A tryptophan on a β-strand, with a helix lying alongside, marks the site considered here on a β-glucosidase from Chloroflexota. The binder is a 78-residue miniprotein. All structures and effects described come from computation, not experiment.

Target sequence: MHNIGLNAYRFSVSWPRVLPTGRQQVNTKGLDFYDRLVDELLKYDIQPALTLYHWDLPEALQQRGGWKVRETAYAFAEYADLLSRQLGDRVKWWMTLNEP

Starting binder: QYQVIFNASPDTRRPLPGGEGTVYIDLESDRAEARLRRFARRVYPDDPEQQDILAEMLIATLKAFRRQYRALLRAAAV

Structure prediction before any mutation:
Amino acid sequence: MHNIGLNAYRFSVSWPRVLPTGRQQVNTKGLDFYDRLVDELLKYDIQPALTLYHWDLPEALQQRGGWKVRETAYAFAEYADLLSRQLGDRVKWWMTLNEP
Amino acid sequence: QYQVIFNASPDTRRPLPGGEGTVYIDLESDRAEARLRRFARRVYPDDPEQQDILAEMLIATLKAFRRQYRALLRAAAV
């Protein structure tokens, strides 16, 4: 049950837009876009609700086995760590994977 | 409050039946890892390897959020 009085906006981050191969190398322009989006929402007293994954597995990880292999699990945790460090001071609602 | 919601259907676009695809985790709970392992067993009841991969992912993600949450608490205390 959600708080009916809460003003919130749910959006998804594109994993490959932030980490093009899924890990290690950060696309700073992509990360900066979401950083600015969060600030804009808060400027209007809208609480950001961030979904880390919305069926956008980076191609390099898909080619190496996708969600069936541990590399992808580790890469996702690295991606979650990056976003939590960058946005965690401002984003209080986090969804790890897309909900139905 | 700082909440993390897990939905454990990474290989499929279909939701899991009944509330089983979502778990609300209190980051500071000493039971959070056990809850995530139990959740992974419900998602893949007959596949121990996939259970372990999913649990590893969710627990590593939980720990990342814990590190950030604790860093924020320390910064606020200074």
């Amino acid at each position: 049950m959600h708080n009916i009085g809460l003003n919130a906006y749910r959006f998804s981050v594109s994993w490959p837009r932030v980490l093009p191969t899924g890990r290690q190398q950060v696309n700073t322009k992509g990360l900066d876009f979401y950083d600015r989006l969060v600030d804009e929402l808060l400027k209007y007293d809208i609480q950001p609700a961030l979904t880390l994954y919305h069926w956008d597995l980076p191609e390099a990880l898909q080619q190496r086995g996708g969600w069936k292999v541990r590399e992808t699990a580790y890469a996702f945790a690295e991606y979650a760590d990056l976003l939590s460090r960058q946005l965690g001071d401002r984003v209080k609602w986090w969804m790890t994977l897309n909900e139905p | 409050q700082y909440q993390v919601i897990f939905n454990a259907s990474p290989d499929t676009r279909r939701p899991l039946p009944g509330g089983e695809g979502t778990v609300y985790i209190d980051l500071e709970s000493d039971r959070a890892e056990a809850r995530l392992r139990r959740f992974a067993r419900r998602v893949y009841p007959d596949d121990p390897e996939q259970q372990d991969i999913l649990a590893e992912m969710l627990i590593a993600t939980l720990k990342a959020f814990r590190r950030q949450y604790r860093a924020l608490l320390r910064a606020a205390a200074v």

At the outset, the binder's first strand pairs with the target strand carrying Trp94, while its second helix runs from target Arg70 past Asp81. Each step edits the baseline, the best design so far, and is compared with it.

Step 1 builds Met57→Phe/Ala64→Ile from the starting design, and the variant is predicted to bind much more weakly. In the binder's second helix, Phe57 meets the same target residues as methionine: Trp67, Ala73 and Phe76. Ile64 adds target Ala77 and Ala80 to its contact with Asp81. Either larger, stiffer side chain may crowd the adjoining helices.

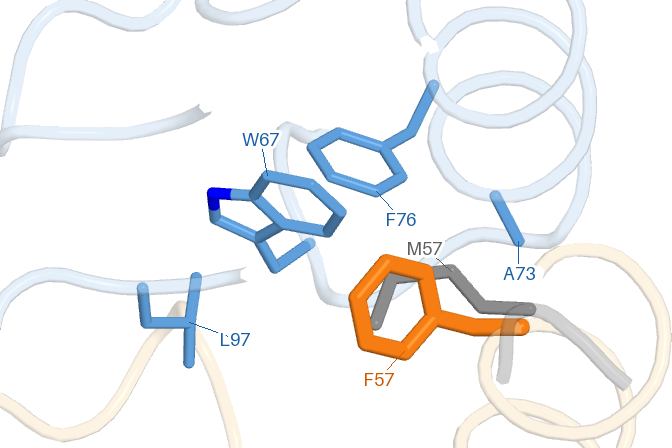
Met57→Phe near target Trp67, Ala73 and Phe76, with the old side chain gray, the new one orange and target residues blue. Only one of the repeated predictions is pictured each time, with dashes for its possible hydrogen bonds; the text counts only contacts that most of the models share.

Step 2, Arg67→Asn/Gln68→Leu, is likely far looser than the baseline, by prediction. Binder Arg67 formed a salt bridge with target Asp81, whereas the short, neutral asparagine finds no lasting partner. Leu68 keeps target Ser84 but trades Arg85 for Gly88. The binder also shifts and its strand pairs differently, so the lost bridge may be only part of the cost.

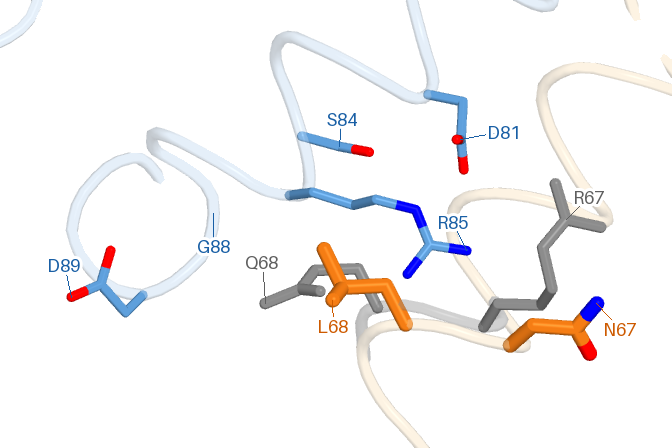
Arg67→Asn/Gln68→Leu with target Asp81, Ser84, Arg85 and Gly88.

In step 3, Phe6→Ser/Pro10→Phe lowers predicted binding. On the binder's strand, serine gives up the ring's contact with target Thr96. In the following loop, Pro10 lay against target Trp67 and Leu97, with a backbone hydrogen bond to Trp67; phenylalanine only grazes Met95. Both losses plausibly contribute.

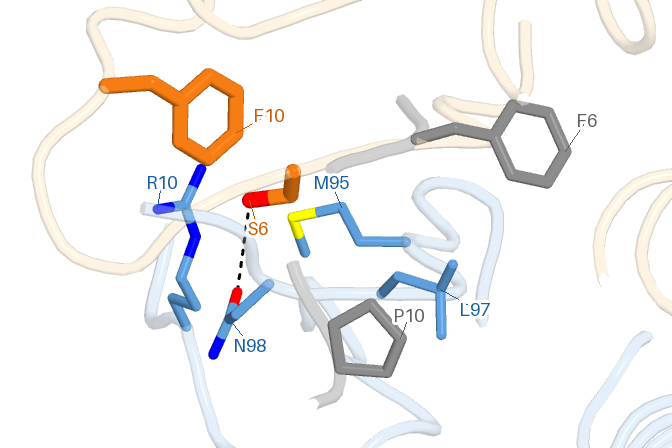
Phe6→Ser/Pro10→Phe near target Met95 and Leu97, with the old binder laid onto the new pose.

Step 4 gives Phe6→His/Arg13→Leu, a weaker binder in the model. Loop residue Leu13 settles against target Tyr53 and Trp55, where arginine hardly reached. However, the more polar His6 only brushes target Thr96 and Leu97, and binder Gln50 loses its hydrogen bond to the backbone of target Lys68. The new hydrophobic contact apparently does not compensate.

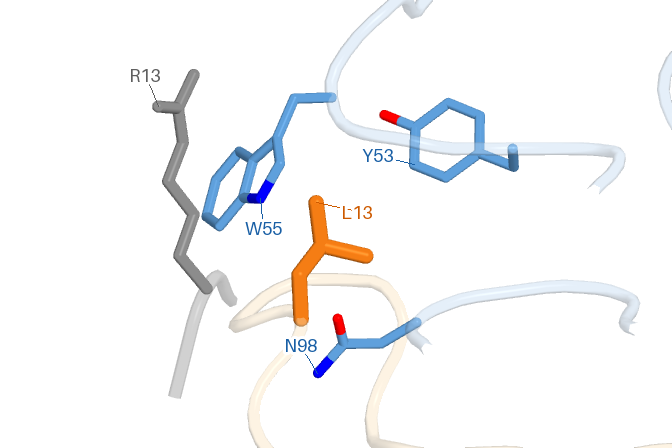
Arg13→Leu beside target Tyr53 and Trp55.

Step 5, Asn7→Arg/Ala8→Val, is expected to be tighter than the baseline. Binder position 7, on the strand, moves from target Leu97 to Trp93. Loop position 8, formerly just within reach of Leu97, now lies against target Lys92 and hydrogen-bonds to it, backbone to backbone.

The pose changes as well. Binder Gln3 and Ile5 release their backbone bonds to target Trp94, and binder Tyr2 pairs with target Asn98, suggesting that the strand now runs the opposite way. The gain may owe more to this arrangement than to either side chain. This variant becomes the baseline.

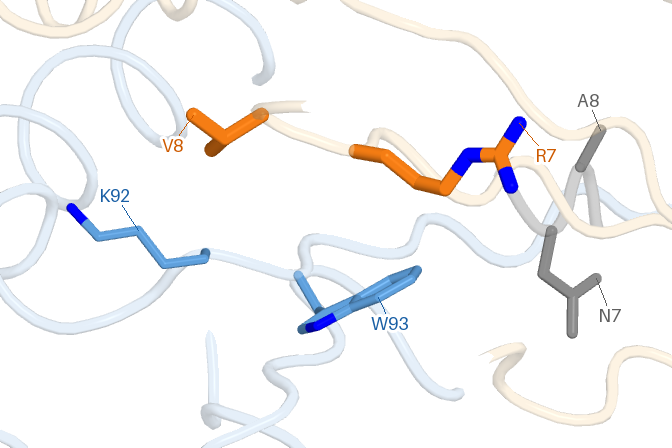
Asn7→Arg/Ala8→Val beside target Lys92 and Trp93, with the old binder laid onto the new pose.

In step 6, Val8→Ala/Ala60→Arg raises predicted binding. Restoring the binder's Ala8 preserves both interactions with target Lys92, so they do not require valine. On the second helix, Ala60 scarcely reached target Ala77, whereas arginine lies along both Ala77 and Tyr74. Its long side chain may cover exposed surface while leaving the charge in water, although the two edits are not separated. Both are carried into the new baseline.

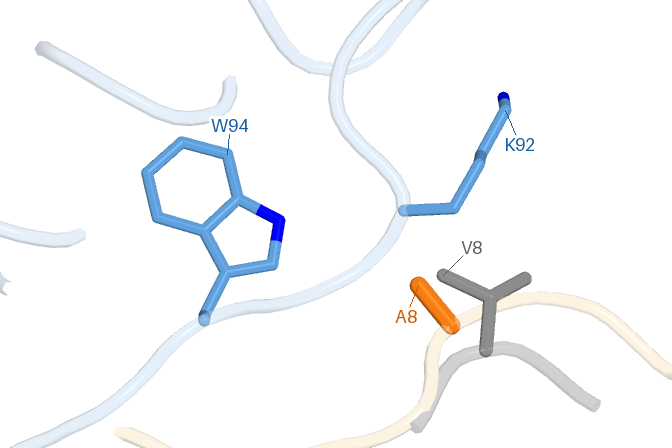
Val8→Ala with target Lys92 and Trp94.

Step 7 builds Arg7→Lys/Ile53→Leu, which is predicted to be neither stronger nor weaker. Binder Lys7 retains the positive charge and rests on target Trp93, which arginine now only skims. Helix residue Leu53 keeps target Arg70 and exchanges Val69 for Lys68. These conservative edits seem tolerated together, and the baseline stands.

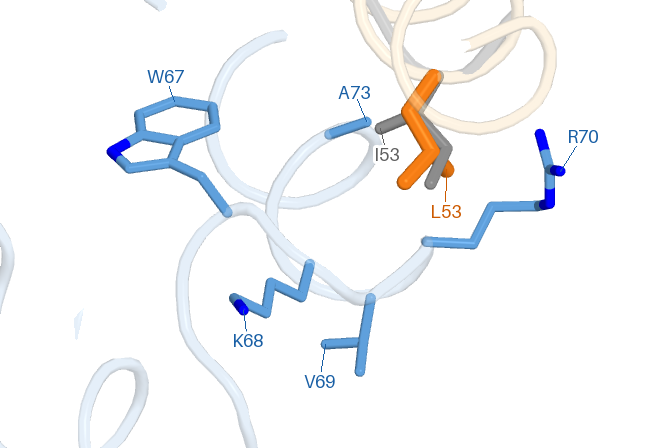
Ile53→Leu among target Lys68, Val69 and Arg70.

Step 8, Arg7→Asn/Ser9→Asp, is probably looser than the baseline, according to the model. Binder Asn7 contacts target Trp93, and loop residue Asp9 stays against target Lys92 without forming a salt bridge. These local contacts explain little. Farther along the strand, binder Tyr2 loses its backbone bond to target Asn98, which hints at poorer pairing.

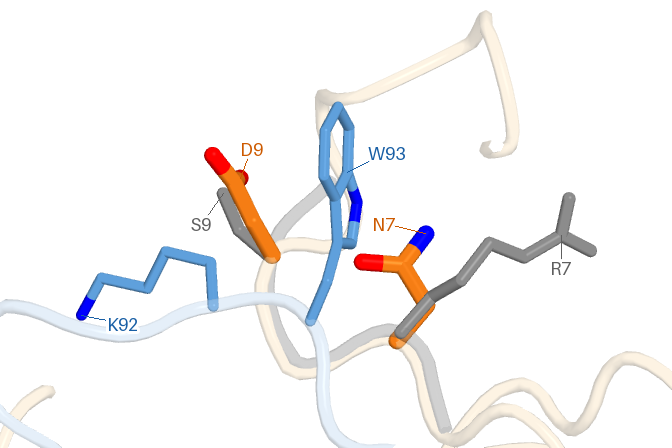
Arg7→Asn/Ser9→Asp beside target Lys92 and Trp93.

In step 9, Val4→Tyr/Tyr69→Asp sharply lowers predicted binding. Binder Val4, a good strand former, paired with target Thr96; tyrosine loses that bond and merely grazes Trp94. On the helix, binder Tyr69 hydrogen-bonded to target Trp94 and the backbones of Gly88 and Val91. The much shorter aspartate holds none of these. With both strand and helix loosened, the pose shifts.

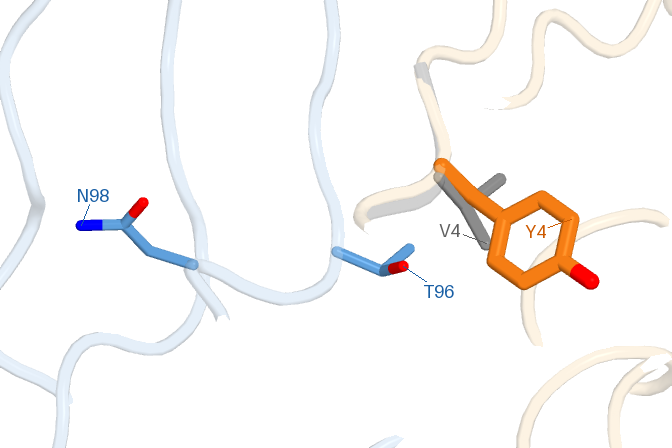
Val4→Tyr near target Thr96 and Asn98.

Step 10 produces Phe6→Trp/Thr61→Phe, predicted to be the weaker binder by a wide margin. Binder Trp6 keeps target Trp94 and adds Met95 and a hydrogen bond to Thr96. Helix residue Phe61 extends beyond target Ala80 to Leu52, Phe76 and Thr96. Yet binder Ala8 comes away from target Lys92. Two enlarged side chains converging on Thr96 may overfill the space, showing that more contact need not mean a better fit.

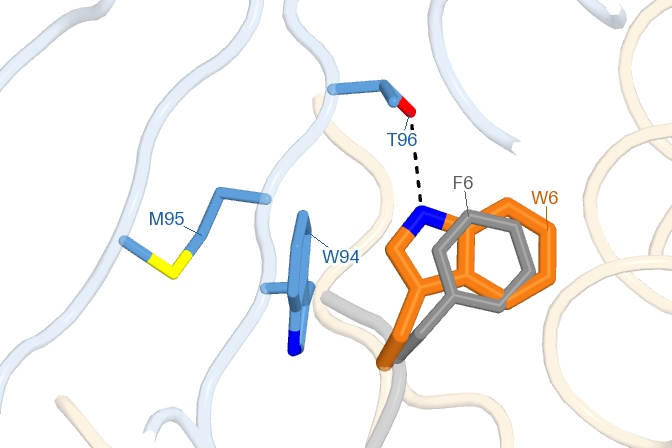
Phe6→Trp against target Trp94, Met95 and Thr96.

Step 11, Phe6→Ile/Gln50→Leu, is expected to be looser than the baseline. Binder Ile6 keeps the backbone bond to target Trp94 but loses the packing the ring supplied. On the helix, Leu50 touches target Lys68 but cannot replace glutamine's hydrogen bond to the backbone of Trp67. Binder Val43 and Tyr44 also leave target Pro100, so the disturbance spreads beyond the edits.

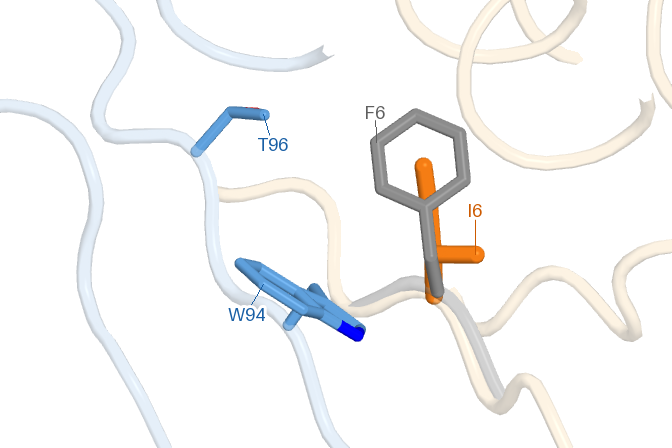
Phe6→Ile beside target Trp94 and Thr96.

In step 12, Val4→Glu/Phe65→Leu reduces computed binding. The pose shifts, and the backbone of binder position 4 pairs with target Arg10 instead of Thr96. Helix residue Phe65 spanned target Ala80, Ser84 and Trp94, while leucine reaches only Trp94. Either the displaced strand or the smaller side chain could be responsible.

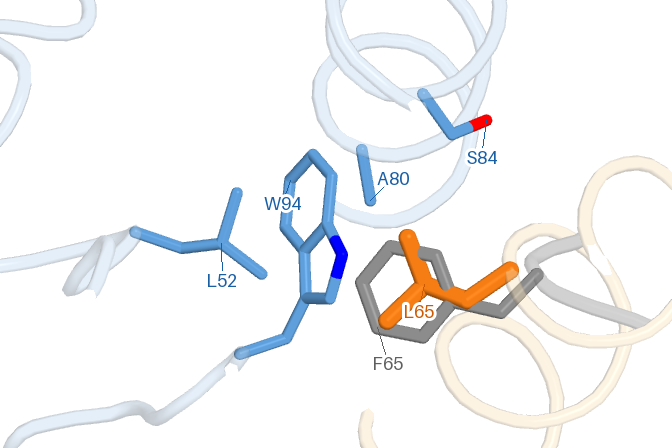
Phe65→Leu with target Ala80, Ser84 and Trp94.

Step 13 makes Ile5→Glu/Tyr44→Ile, and the model finds it the weaker binder. Binder Glu5 still meets target Met95, but sets a charge against a nonpolar side chain. Loop residue Ile44 loses tyrosine's contact with target Pro100, a natural partner for an aromatic ring. Binder Ala8 and Ser9 also part from target Lys92.

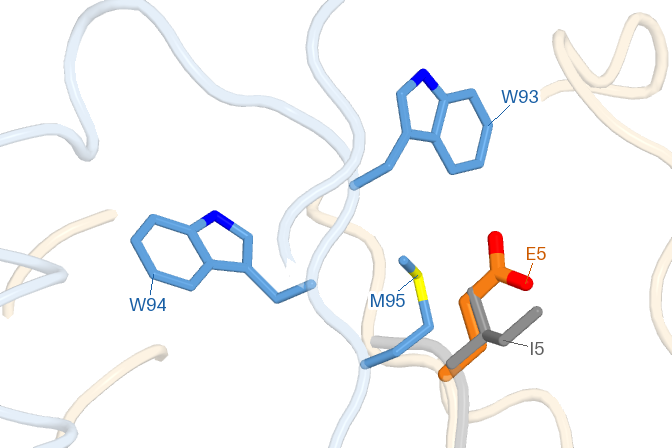
Ile5→Glu beside target Trp93, Trp94 and Met95.

Step 14, Gln3→Arg/Arg14→Ser, is predicted to be looser than the baseline. Binder Gln3 lay across target Met95 and Leu97. Arginine keeps only Leu97 and brings its positive charge close to target Arg10, where repulsion is likely. In the binder's loop, position 14 exchanges target Leu6 for Trp93, and Pro17 loses its backbone hydrogen bond to target Arg10.

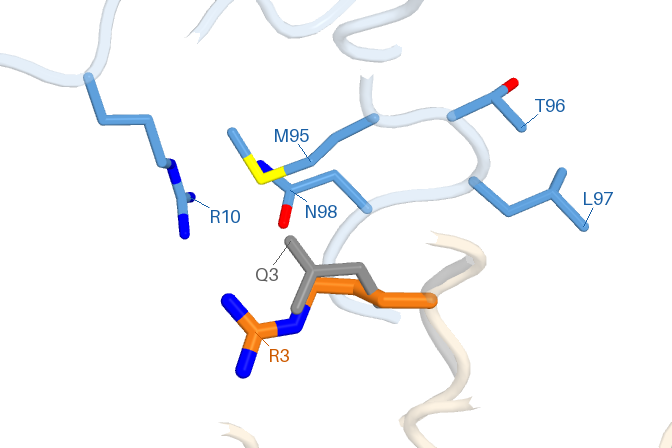
Gln3→Arg near target Arg10, Met95 and Leu97.

In step 15, Ile5→Lys/Gln68→Ile greatly lowers predicted binding. Binder Lys5 remains on target Met95 but again places a positive charge near target Arg10. Helix residue Ile68 retains target Ser84 and Arg85, yet lacks the amide with which glutamine hydrogen-bonded to Asp81. Repulsion and the lost bond may compound each other.

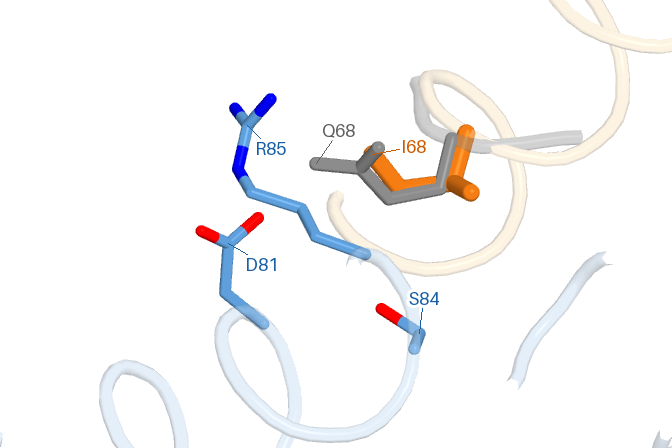
Gln68→Ile with target Asp81, Ser84 and Arg85.

Step 16 builds Ala64→Val/Leu72→Glu, computed to be the weaker binder. Both positions lie on the binder's second helix. Val64 adds target Ala80 to Asp81, but like the earlier isoleucine it is β-branched and less suited to a helix than alanine. Glu72 keeps leucine's neighbors, target Gly88 and Asp89, putting an acid beside an acid. Either could account for the decline.

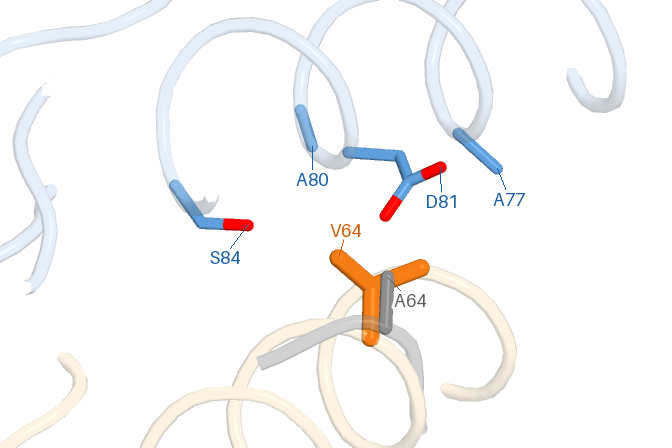
Ala64→Val facing target Ala77, Ala80 and Asp81.

Step 17, Arg14→Gln/Phe65→Val, is expected to be much looser than the baseline. In the binder's loop, Gln14 lets go of target Leu6 and finds no regular replacement. Val65 keeps target Trp94 but falls short of Ala80 and Ser84, probably leaving a gap where the ring sat. Binder Ala8 and Ser9 lose target Lys92 as well.

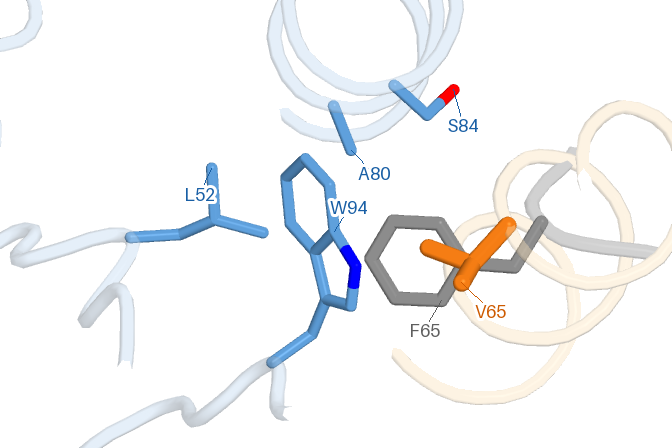
Phe65→Val with target Ala80, Ser84 and Trp94.

In step 18, Gln1→His/Phe65→Leu lowers predicted binding. At the binder's N-terminus, histidine gains a hydrogen bond to target Glu99, which glutamine only brushed. Binder Leu65 again retains just target Trp94. All three variants that shrink Phe65 fare worse with different accompanying edits, making loss of the ring a likely common cause.

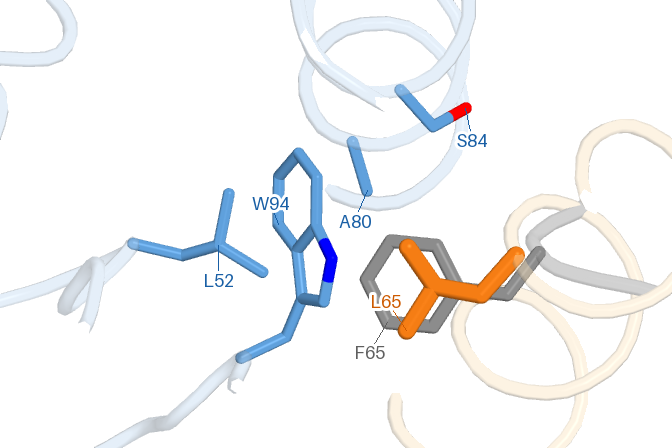
Phe65→Leu with target Leu52, Ala80, Ser84 and Trp94.

The best design overall is that of step 6, with a confidently modelled interface and far better predicted binding than the start. Its net edits are Asn7→Arg/Ala60→Arg.

Final binder: QYQVIFRASPDTRRPLPGGEGTVYIDLESDRAEARLRRFARRVYPDDPEQQDILAEMLIRTLKAFRRQYRALLRAAAV

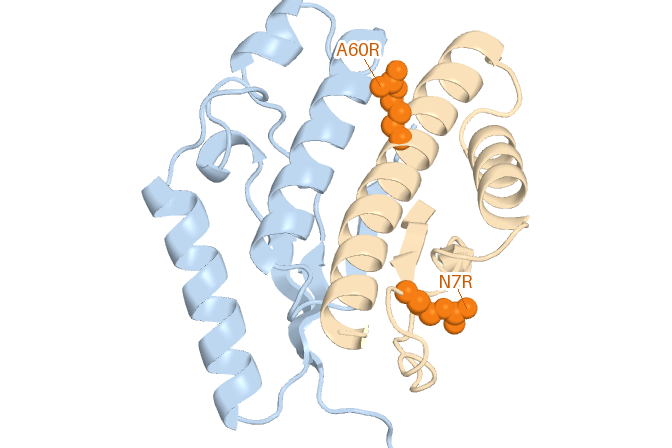
The final complex, with the target pale blue, the binder pale orange and side chains that differ from the start as orange spheres.

Because the edits come in pairs, preferences at single positions remain inferences. The predictions favor a binder strand whose Tyr2, Val4, Phe6 and Ala8 pair through the backbone with target Asn98, Thr96, Trp94 and Lys92, respectively. They favor phenylalanine at binder position 6, uncharged side chains at 3 and 5 over target Met95, a long basic residue at 7, and Tyr44 against target Pro100.

Along the binder's second helix, they favor Phe65 spanning target Ala80, Ser84 and Trp94, and Tyr69 bonding to target Trp94 and the neighboring loop. Binder Met57 and Ile53, or leucine at 53, provide nonpolar packing, and Arg60 covers target Tyr74 and Ala77. Polar partners complete the interface: binder Arg67 and Gln68 for target Asp81, binder Asp52 and Glu56 for target Arg70, and binder Gln50 for the backbone of target Trp67.

The predictions disfavor positive charge near target Arg10, an acid beside target Asp89, added bulk at binder positions 61 and 64, a smaller side chain at 65, and the exchange of hydrogen-bonding side chains for nonpolar ones at 50 and 68.